# Designing a minibinder against an ankyrin repeat protein

The target is an ankyrin repeat-containing protein from Alteromonadaceae, possibly a single domain of it. The binding site spans several helices and loops, mixing hydrophobic side chains with histidines and charged groups.

Target sequence: MTFSIDQKLIFAVRGKNLELVKERIAAGGNLNYQDVSHGSALVAAINNNDVTMIQYLIDHGSDVNAENAHGIVPIEIALHHATDEVVRLLAWSGAKLHSRSRPHWRKRLEECLSSR

Starting binder, 72 residues: SNDDDDEEAKYEALGKLLDLWILVSKFSNKAYQIVQERFPPDDPDEQELLAIIATTESAMKKLIDAMWDRVD

The predicted pose of the binder on its target:
């Protein structure tokens, strides 16, 4: 079985291999591809708490507000289980909660943004 | 009252399912990292192992999605 360049890009992110990610973007990999079973490159980087990778993906056009199959946006995933640094990076990059987001996620976001 | 308690119980259960989804994702990320450390990119053994990891992750997330649909 062979994987598409888009799937290989997600695998490189999951592997924390930034140089391979750069190569696969140069080869035409779609940063905003969402694998039905495996999610997106951005969410994979969030699940790794990989700030360097997250910044790189955002700088190269990742959609910080792309909903998953359950309508959850990347910053909600970060608020649930990622570090404060990841949450701040996403928020500063224009990530937004939905109006329907749970109050505890909004509270944590406010706390993260008011912290030094 | 009872409706508020039911809604709270639902959101607690969905939060636990999100915990599980994240756990499965982190497991798979670790597996990908191990494979990437041992094999060069696009190596036939790498591709075979990535396919096994991807299939395993998909099955576990299918279970999570089924639970999500019944809780939500």
């Amino acid at each position: 079985m062979t994987f598409s360049i888009d799937q290989k890009l997600i695998f490189a992110v999951r592997g924390k291999n930034l140089e391979l990610v750069k190569e696969r973007i140069a080869a035409g990999g779609n940063l905003n591809y969402q694998d039905v079973s495996h999610g997106s490159a951005l969410v994979a980087a969030i699940n790794n708490n990989d700030v360097t990778m997250i910044q790189y993906l955002i700088d190269h056009g990742s959609d910080v507000n792309a909903e998953n199959a359950h309508g959850i946006v990347p910053i909600e995933i970060a608020l649930h289980h990622a570090t404060d640094e990841v949450v701040r990076l996403l928020a500063w990059s224009g990530a937004k909660l939905h109006s329907r987001s749970r109050p505890h996620w909004r509270k944590r976001l406010e706390e993260c943004l008011s912290s030094r | 009252s009872n409706d508020d308690d039911d809604e709270e119980a639902k959101y607690e259960a969905l939060g636990k399912l999100l915990d599980l989804w994240i756990l499965v994702s982190k497991f798979s990320n670790k597996a990908y990292q191990i494979v990437q450390e041992r094999f060069p990119p696009d190596d036939p053994d790498e591709q075979e192992l990535l396919a096994i990891i991807a299939t395993t992750e998909s099955a576990m997330k299918k279970l999570i999605d089924a639970m999500w649909d019944r809780v939500d």

The binder meets the target with two helices and their connecting loop. All structures and outcomes here are computed, and none has been tested in the laboratory. Each mutant is built on the running best and compared with it.

## Glu8Arg

Glu8Arg is predicted to leave binding unchanged. Neither side chain makes a lasting target contact from this spot in the binder's first helix, which may explain why reversing the charge matters little. The starting design remains the running best.

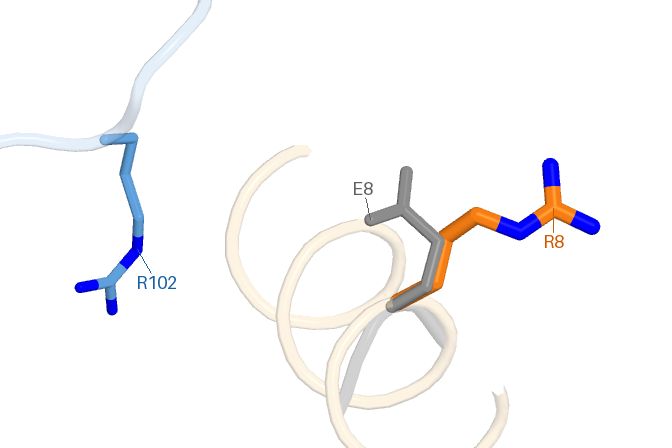
Glu8Arg near target Arg102, with the old side chain gray, the new one orange and target residues blue. In every panel, a dashed line is a polar contact in that particular model; the text follows the consensus of the predictions, so the two can differ.

## Gln36Glu

This first-helix replacement is predicted to be harmless. The glutamine rests against target Gly15 and Asn17, whereas glutamate only grazes target Gly15 and Leu20. With no overall gain, Gln36 stays.

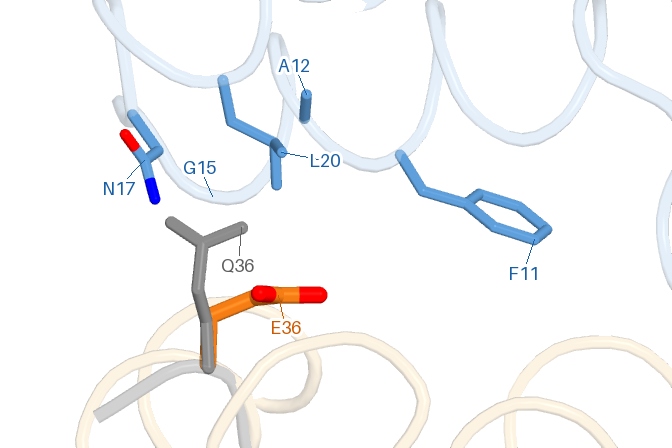
Gln36Glu with target Phe11, Gly15, Asn17 and Leu20.

## Ala54Tyr

Ala54Tyr, in the second helix, is predicted to strengthen binding greatly. Alanine scarcely reaches target Phe11 and His38. Tyrosine packs against both, along with target Met1, Phe3 and Asp35, and hydrogen-bonds to Asp35. Its ring probably fills an underused space while its hydroxyl finds a polar partner. This mutant becomes the running best.

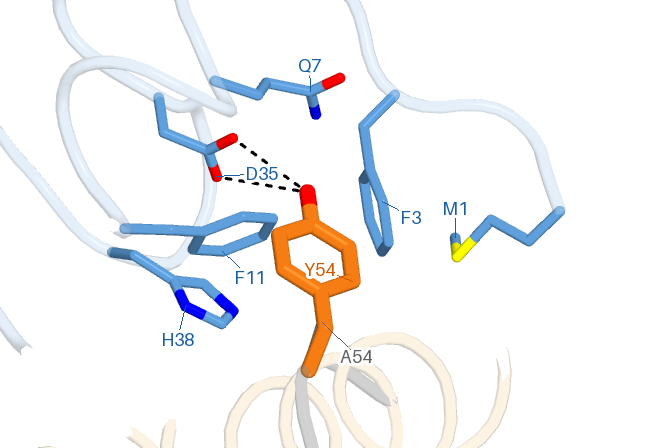
Ala54Tyr among target Met1, Phe3, Gln7, Phe11, Asp35 and His38.

## Leu18His

Leu18His is predicted to be very harmful. Leucine, in the first helix, lies against target His80 and Trp105, but histidine keeps only His80. Binder Gly15, Trp21 and Trp68 also lose contacts. A polar ring seems a poor substitute for hydrophobic packing here, and Leu18 is retained.

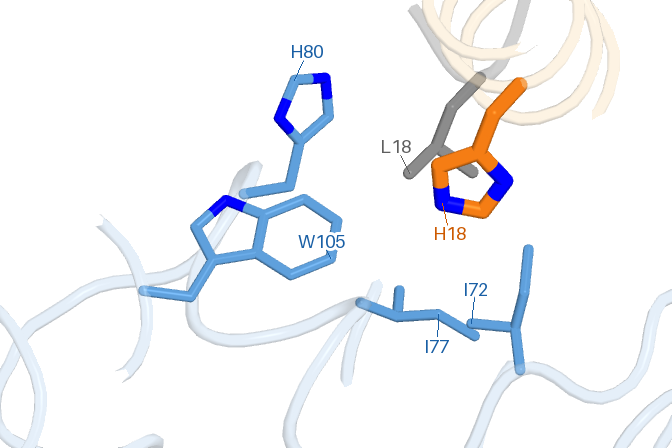
Leu18His beside target Ile72, Ile77, His80 and Trp105.

## Asp19Ser

The prediction for Asp19Ser is stronger binding. Both side chains hydrogen-bond to target His80, so that bond needs no negative charge. Binder Ile22 gains contact with target Ile77, perhaps because the smaller serine lets the first helix settle. Ser19 joins the running best.

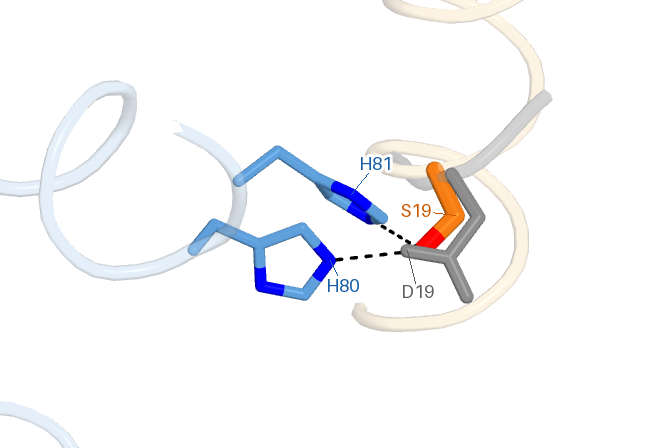
Asp19Ser beside target His80 and His81.

## Tyr11Asn, Gly15Asp and Thr55Asn

Together, these replacements are predicted to make no real difference. Binder Asn11 keeps tyrosine's contact with target Arg102 and adds a backbone hydrogen bond to it. Binder Asp15 forms a salt bridge with the same arginine, while position 55 only brushes target Met1 before and after. The extra bonds bring no net benefit, and none of the three is adopted here.

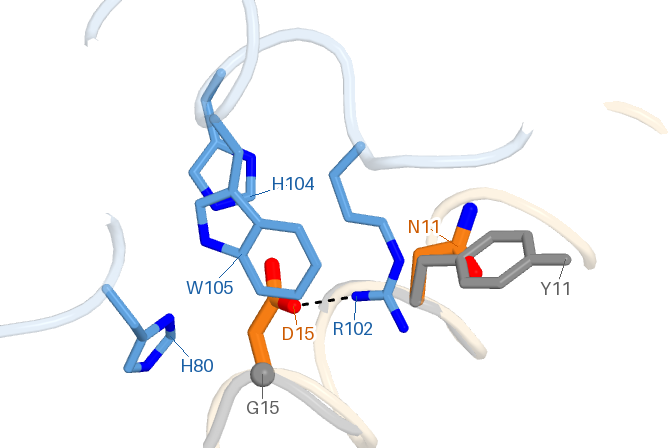
Gly15Asp and Tyr11Asn with target His80, Arg102, His104 and Trp105.

## Gln33Glu

Gln33Glu is predicted to be neutral. Glutamine, in the first helix, hydrogen-bonds to target Asn48 and the Arg14 backbone, and touches target Gly15 and Lys16. Glutamate keeps only the Gly15 contact. A new hydrogen bond from binder Asn29 to the target's Ala44 backbone may compensate. The running best stands.

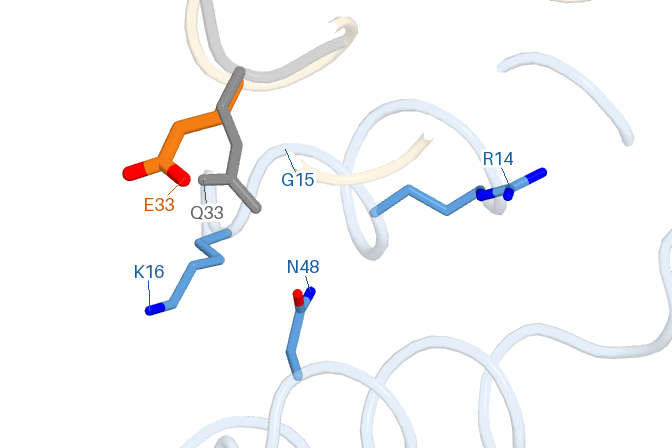
Gln33Glu with target Arg14, Gly15, Lys16 and Asn48.

## Gly15Asp

On its own, Gly15Asp is predicted neither to strengthen nor to weaken binding. Aspartate preserves the backbone hydrogen bond to target His80, packs against that ring and pairs with target Arg102. Exposed salt bridges often barely repay the cost of displacing water, which may apply here. The binder keeps glycine.

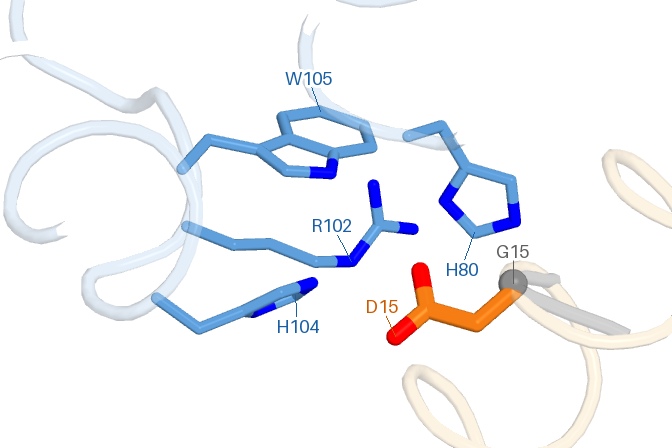
Gly15Asp near target His80, Arg102, His104 and Trp105.

## Tyr11Ile, Gln33Met and Asp65Ser

This combination is predicted to weaken binding. Binder Ile11 largely loses touch with target Arg102, and Met33 retains glutamine's packing without its hydrogen bonds. In the second helix, Ser65 gives up aspartate's hydrogen bonds to target Ser37 and His70. The lost polar contacts are a plausible cause, but no single replacement can be blamed. All are dropped.

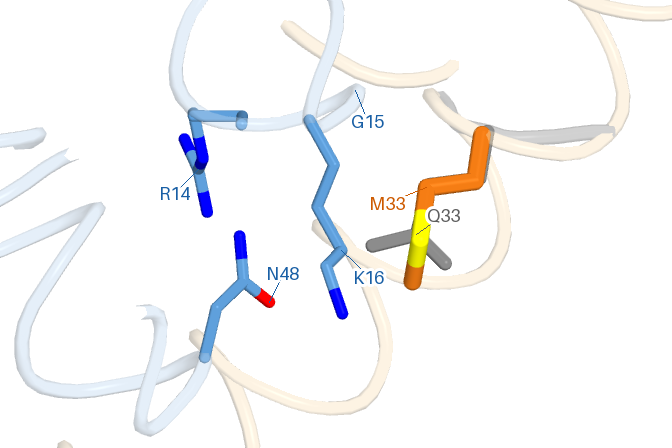
Gln33Met with target Arg14, Gly15, Lys16 and Asn48.

## Tyr54Lys

Binding is predicted to weaken sharply with Tyr54Lys. Lysine forms a salt bridge with target Asp35 and a hydrogen bond to His38. However, it loses the packing against target Met1 and Asp35, and the hydrogen bond tyrosine makes to Gln7 in the running best. Charge pairing apparently cannot replace a broad ring, so tyrosine stays.

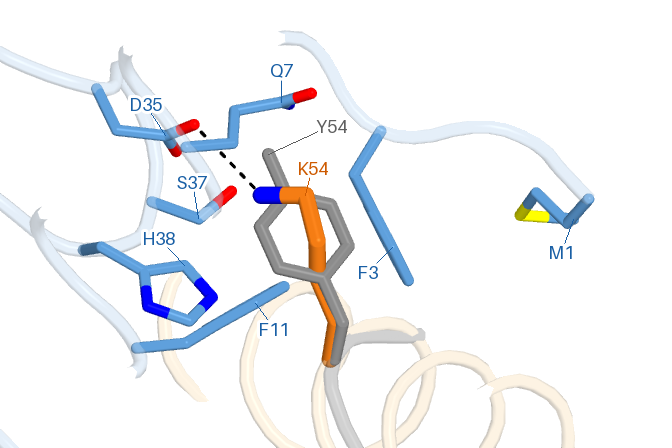
Tyr54Lys among target Met1, Phe3, Gln7, Phe11, Asp35 and His38.

## Tyr54His

Tyr54His is predicted to be harmful. Histidine still packs against target Phe3, Phe11 and His38 and hydrogen-bonds to Asp35, but misses Met1 and Gln7. The site seems to favor tyrosine's reach as well as its ring, and Tyr54 is kept.

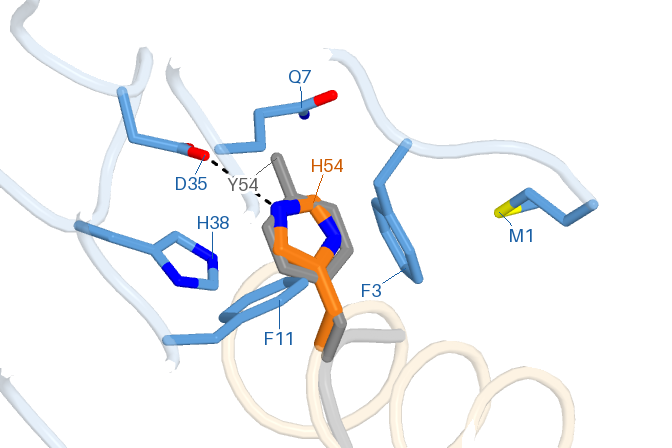
Tyr54His among target Met1, Phe3, Gln7, Phe11, Asp35 and His38.

## Tyr11Ser

Tyr11Ser is predicted to be harmless. Serine hardly reaches target Arg102, against which tyrosine rests, suggesting that this packing contributes little. The running best is unchanged.

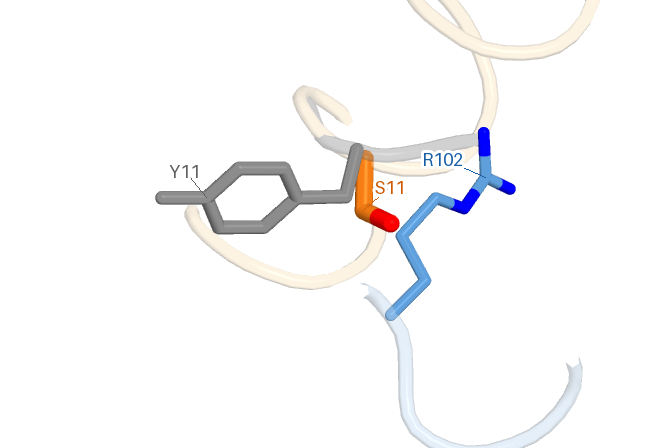
Tyr11Ser beside target Arg102.

## Gly15Asp, Gln33Glu and Lys61Leu

This mutant is predicted to strengthen binding. Binder Asp15 again pairs with target Arg102, and Glu33 touches only target Gly15. In the second helix, Leu61 removes a positive charge near target Arg14, keeps the contact with Ser37 and adds one with His38. Binder Ser25 and Asn29 also gain hydrogen bonds.

Since the first two replacements are each neutral alone, relief of charge repulsion is an appealing explanation. Lys61Leu is never tried separately, however, so the credit belongs to the combination. All three enter the running best.

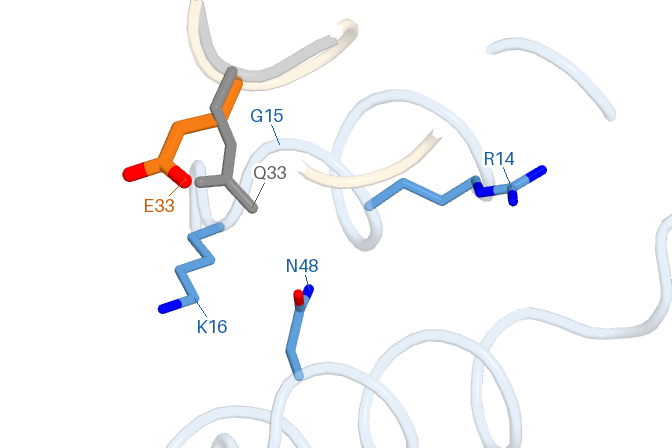
Gln33Glu with target Arg14, Gly15, Lys16 and Asn48.

## Gln36Val

No appreciable change in binding is predicted for Gln36Val. Glutamine now hydrogen-bonds to the target's Phe11 backbone, and valine trades that for packing against target Gly15 and Asn17. As with glutamate, the position appears tolerant. Gln36 remains.

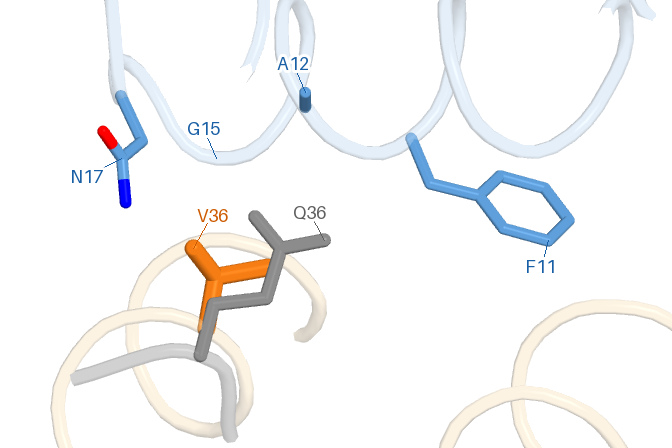
Gln36Val with target Phe11, Ala12, Gly15 and Asn17.

## Asp15Asn, Asn29Leu and Ala51Val

These replacements together are predicted to weaken binding severely. Binder Asn15 loses the salt bridge to target Arg102 and the backbone bond to His80. Leu29 still packs against the target but cannot reproduce asparagine's hydrogen bonds to Arg14, Asn48 and the Ala44 backbone. Val51, like alanine, touches target Met1 and Phe3. The polar losses probably matter, though their shares cannot be separated. The mutant is discarded.

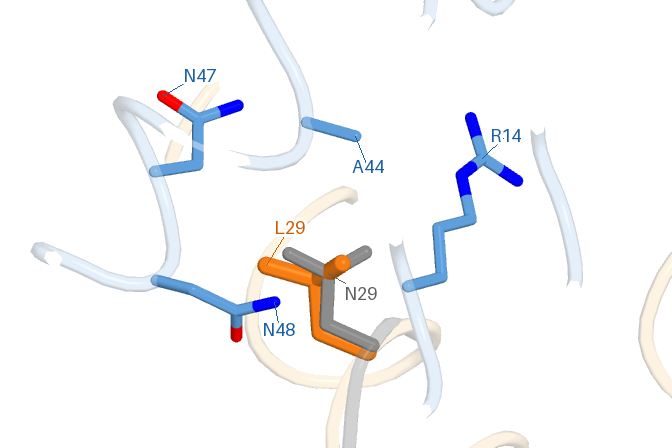
Asn29Leu with target Arg14, Ala44, Asn47 and Asn48.

## Ser25Asp

Ser25Asp is predicted to be harmful. This first-helix position keeps its hydrogen bonds to target Arg14 and Asn47, while gaining a salt bridge with the former and packing against the latter. The contacts do not explain the decline, though burying a charge may be costly. Serine stays.

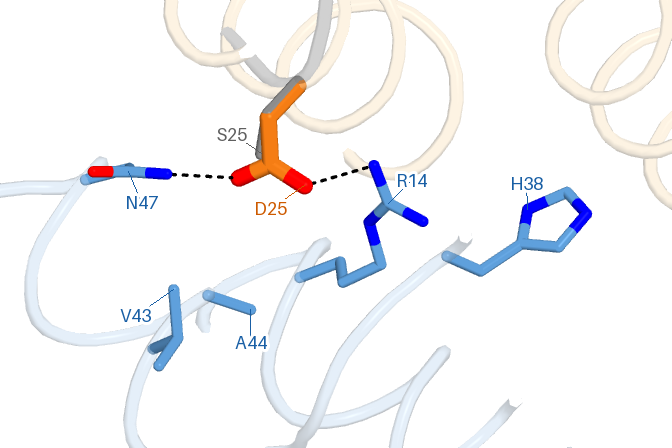
Ser25Asp among target Arg14, His38, Val43, Ala44 and Asn47.

## Asn29Gly

Asn29Gly is predicted to weaken binding. Glycine loses the hydrogen bonds to target Arg14, Ala44 and Asn48, and a new salt bridge between binder Glu33 and target Lys16 does not make up the difference. This supports a role for asparagine's amide, although glycine may also loosen the helix. Asn29 is retained.

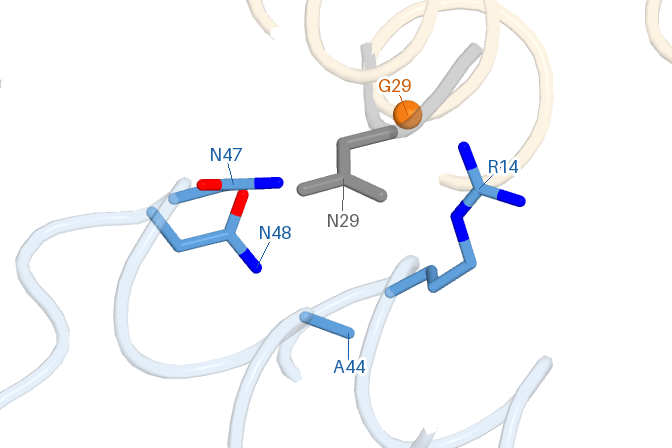
Asn29Gly with target Arg14, Ala44, Asn47 and Asn48.

## The overall best design

The best design carries Gly15Asp, Asp19Ser, Gln33Glu, Lys61Leu and Ala54Tyr. Its interface is modelled with confidence, and it is predicted to bind far better than the starting design.

Final sequence: SNDDDDEEAKYEALDKLLSLWILVSKFSNKAYEIVQERFPPDDPDEQELLAIIYTTESAMLKLIDAMWDRVD

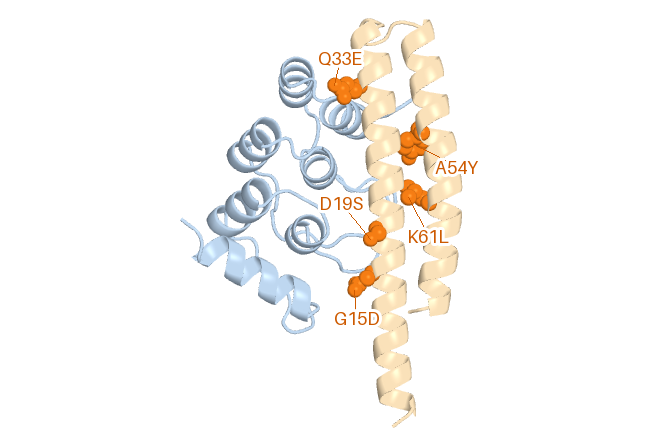
The final complex, with the target pale blue, the binder pale orange and side chains that differ from the start as orange spheres.

## What this target wants from a binder

The predictions favor tyrosine at binder position 54, spanning target Met1, Phe3, Phe11 and His38 while hydrogen-bonding to Gln7 and Asp35. They also favor hydrophobic leucine at binder position 18, against target His80 and Trp105. Small, neutral serines suit binder positions 19 and 25, and asparagine at 29 serves the polar cluster around target Arg14 and Asn48.

Leucine at binder position 61 and aspartate at 65 are worth keeping, though the evidence comes only from combined replacements. Binder positions 8, 11 and 36 appear tolerant, as do 15 and 33 for the acidic replacements tried.

The predictions argue against shrinking or charging the binder's Tyr54, putting histidine at 18, or stripping the amide from Asn29. They also caution against choosing a residue just for its salt bridge: those added by single replacements at binder positions 15, 25 and 54 bring no predicted gain.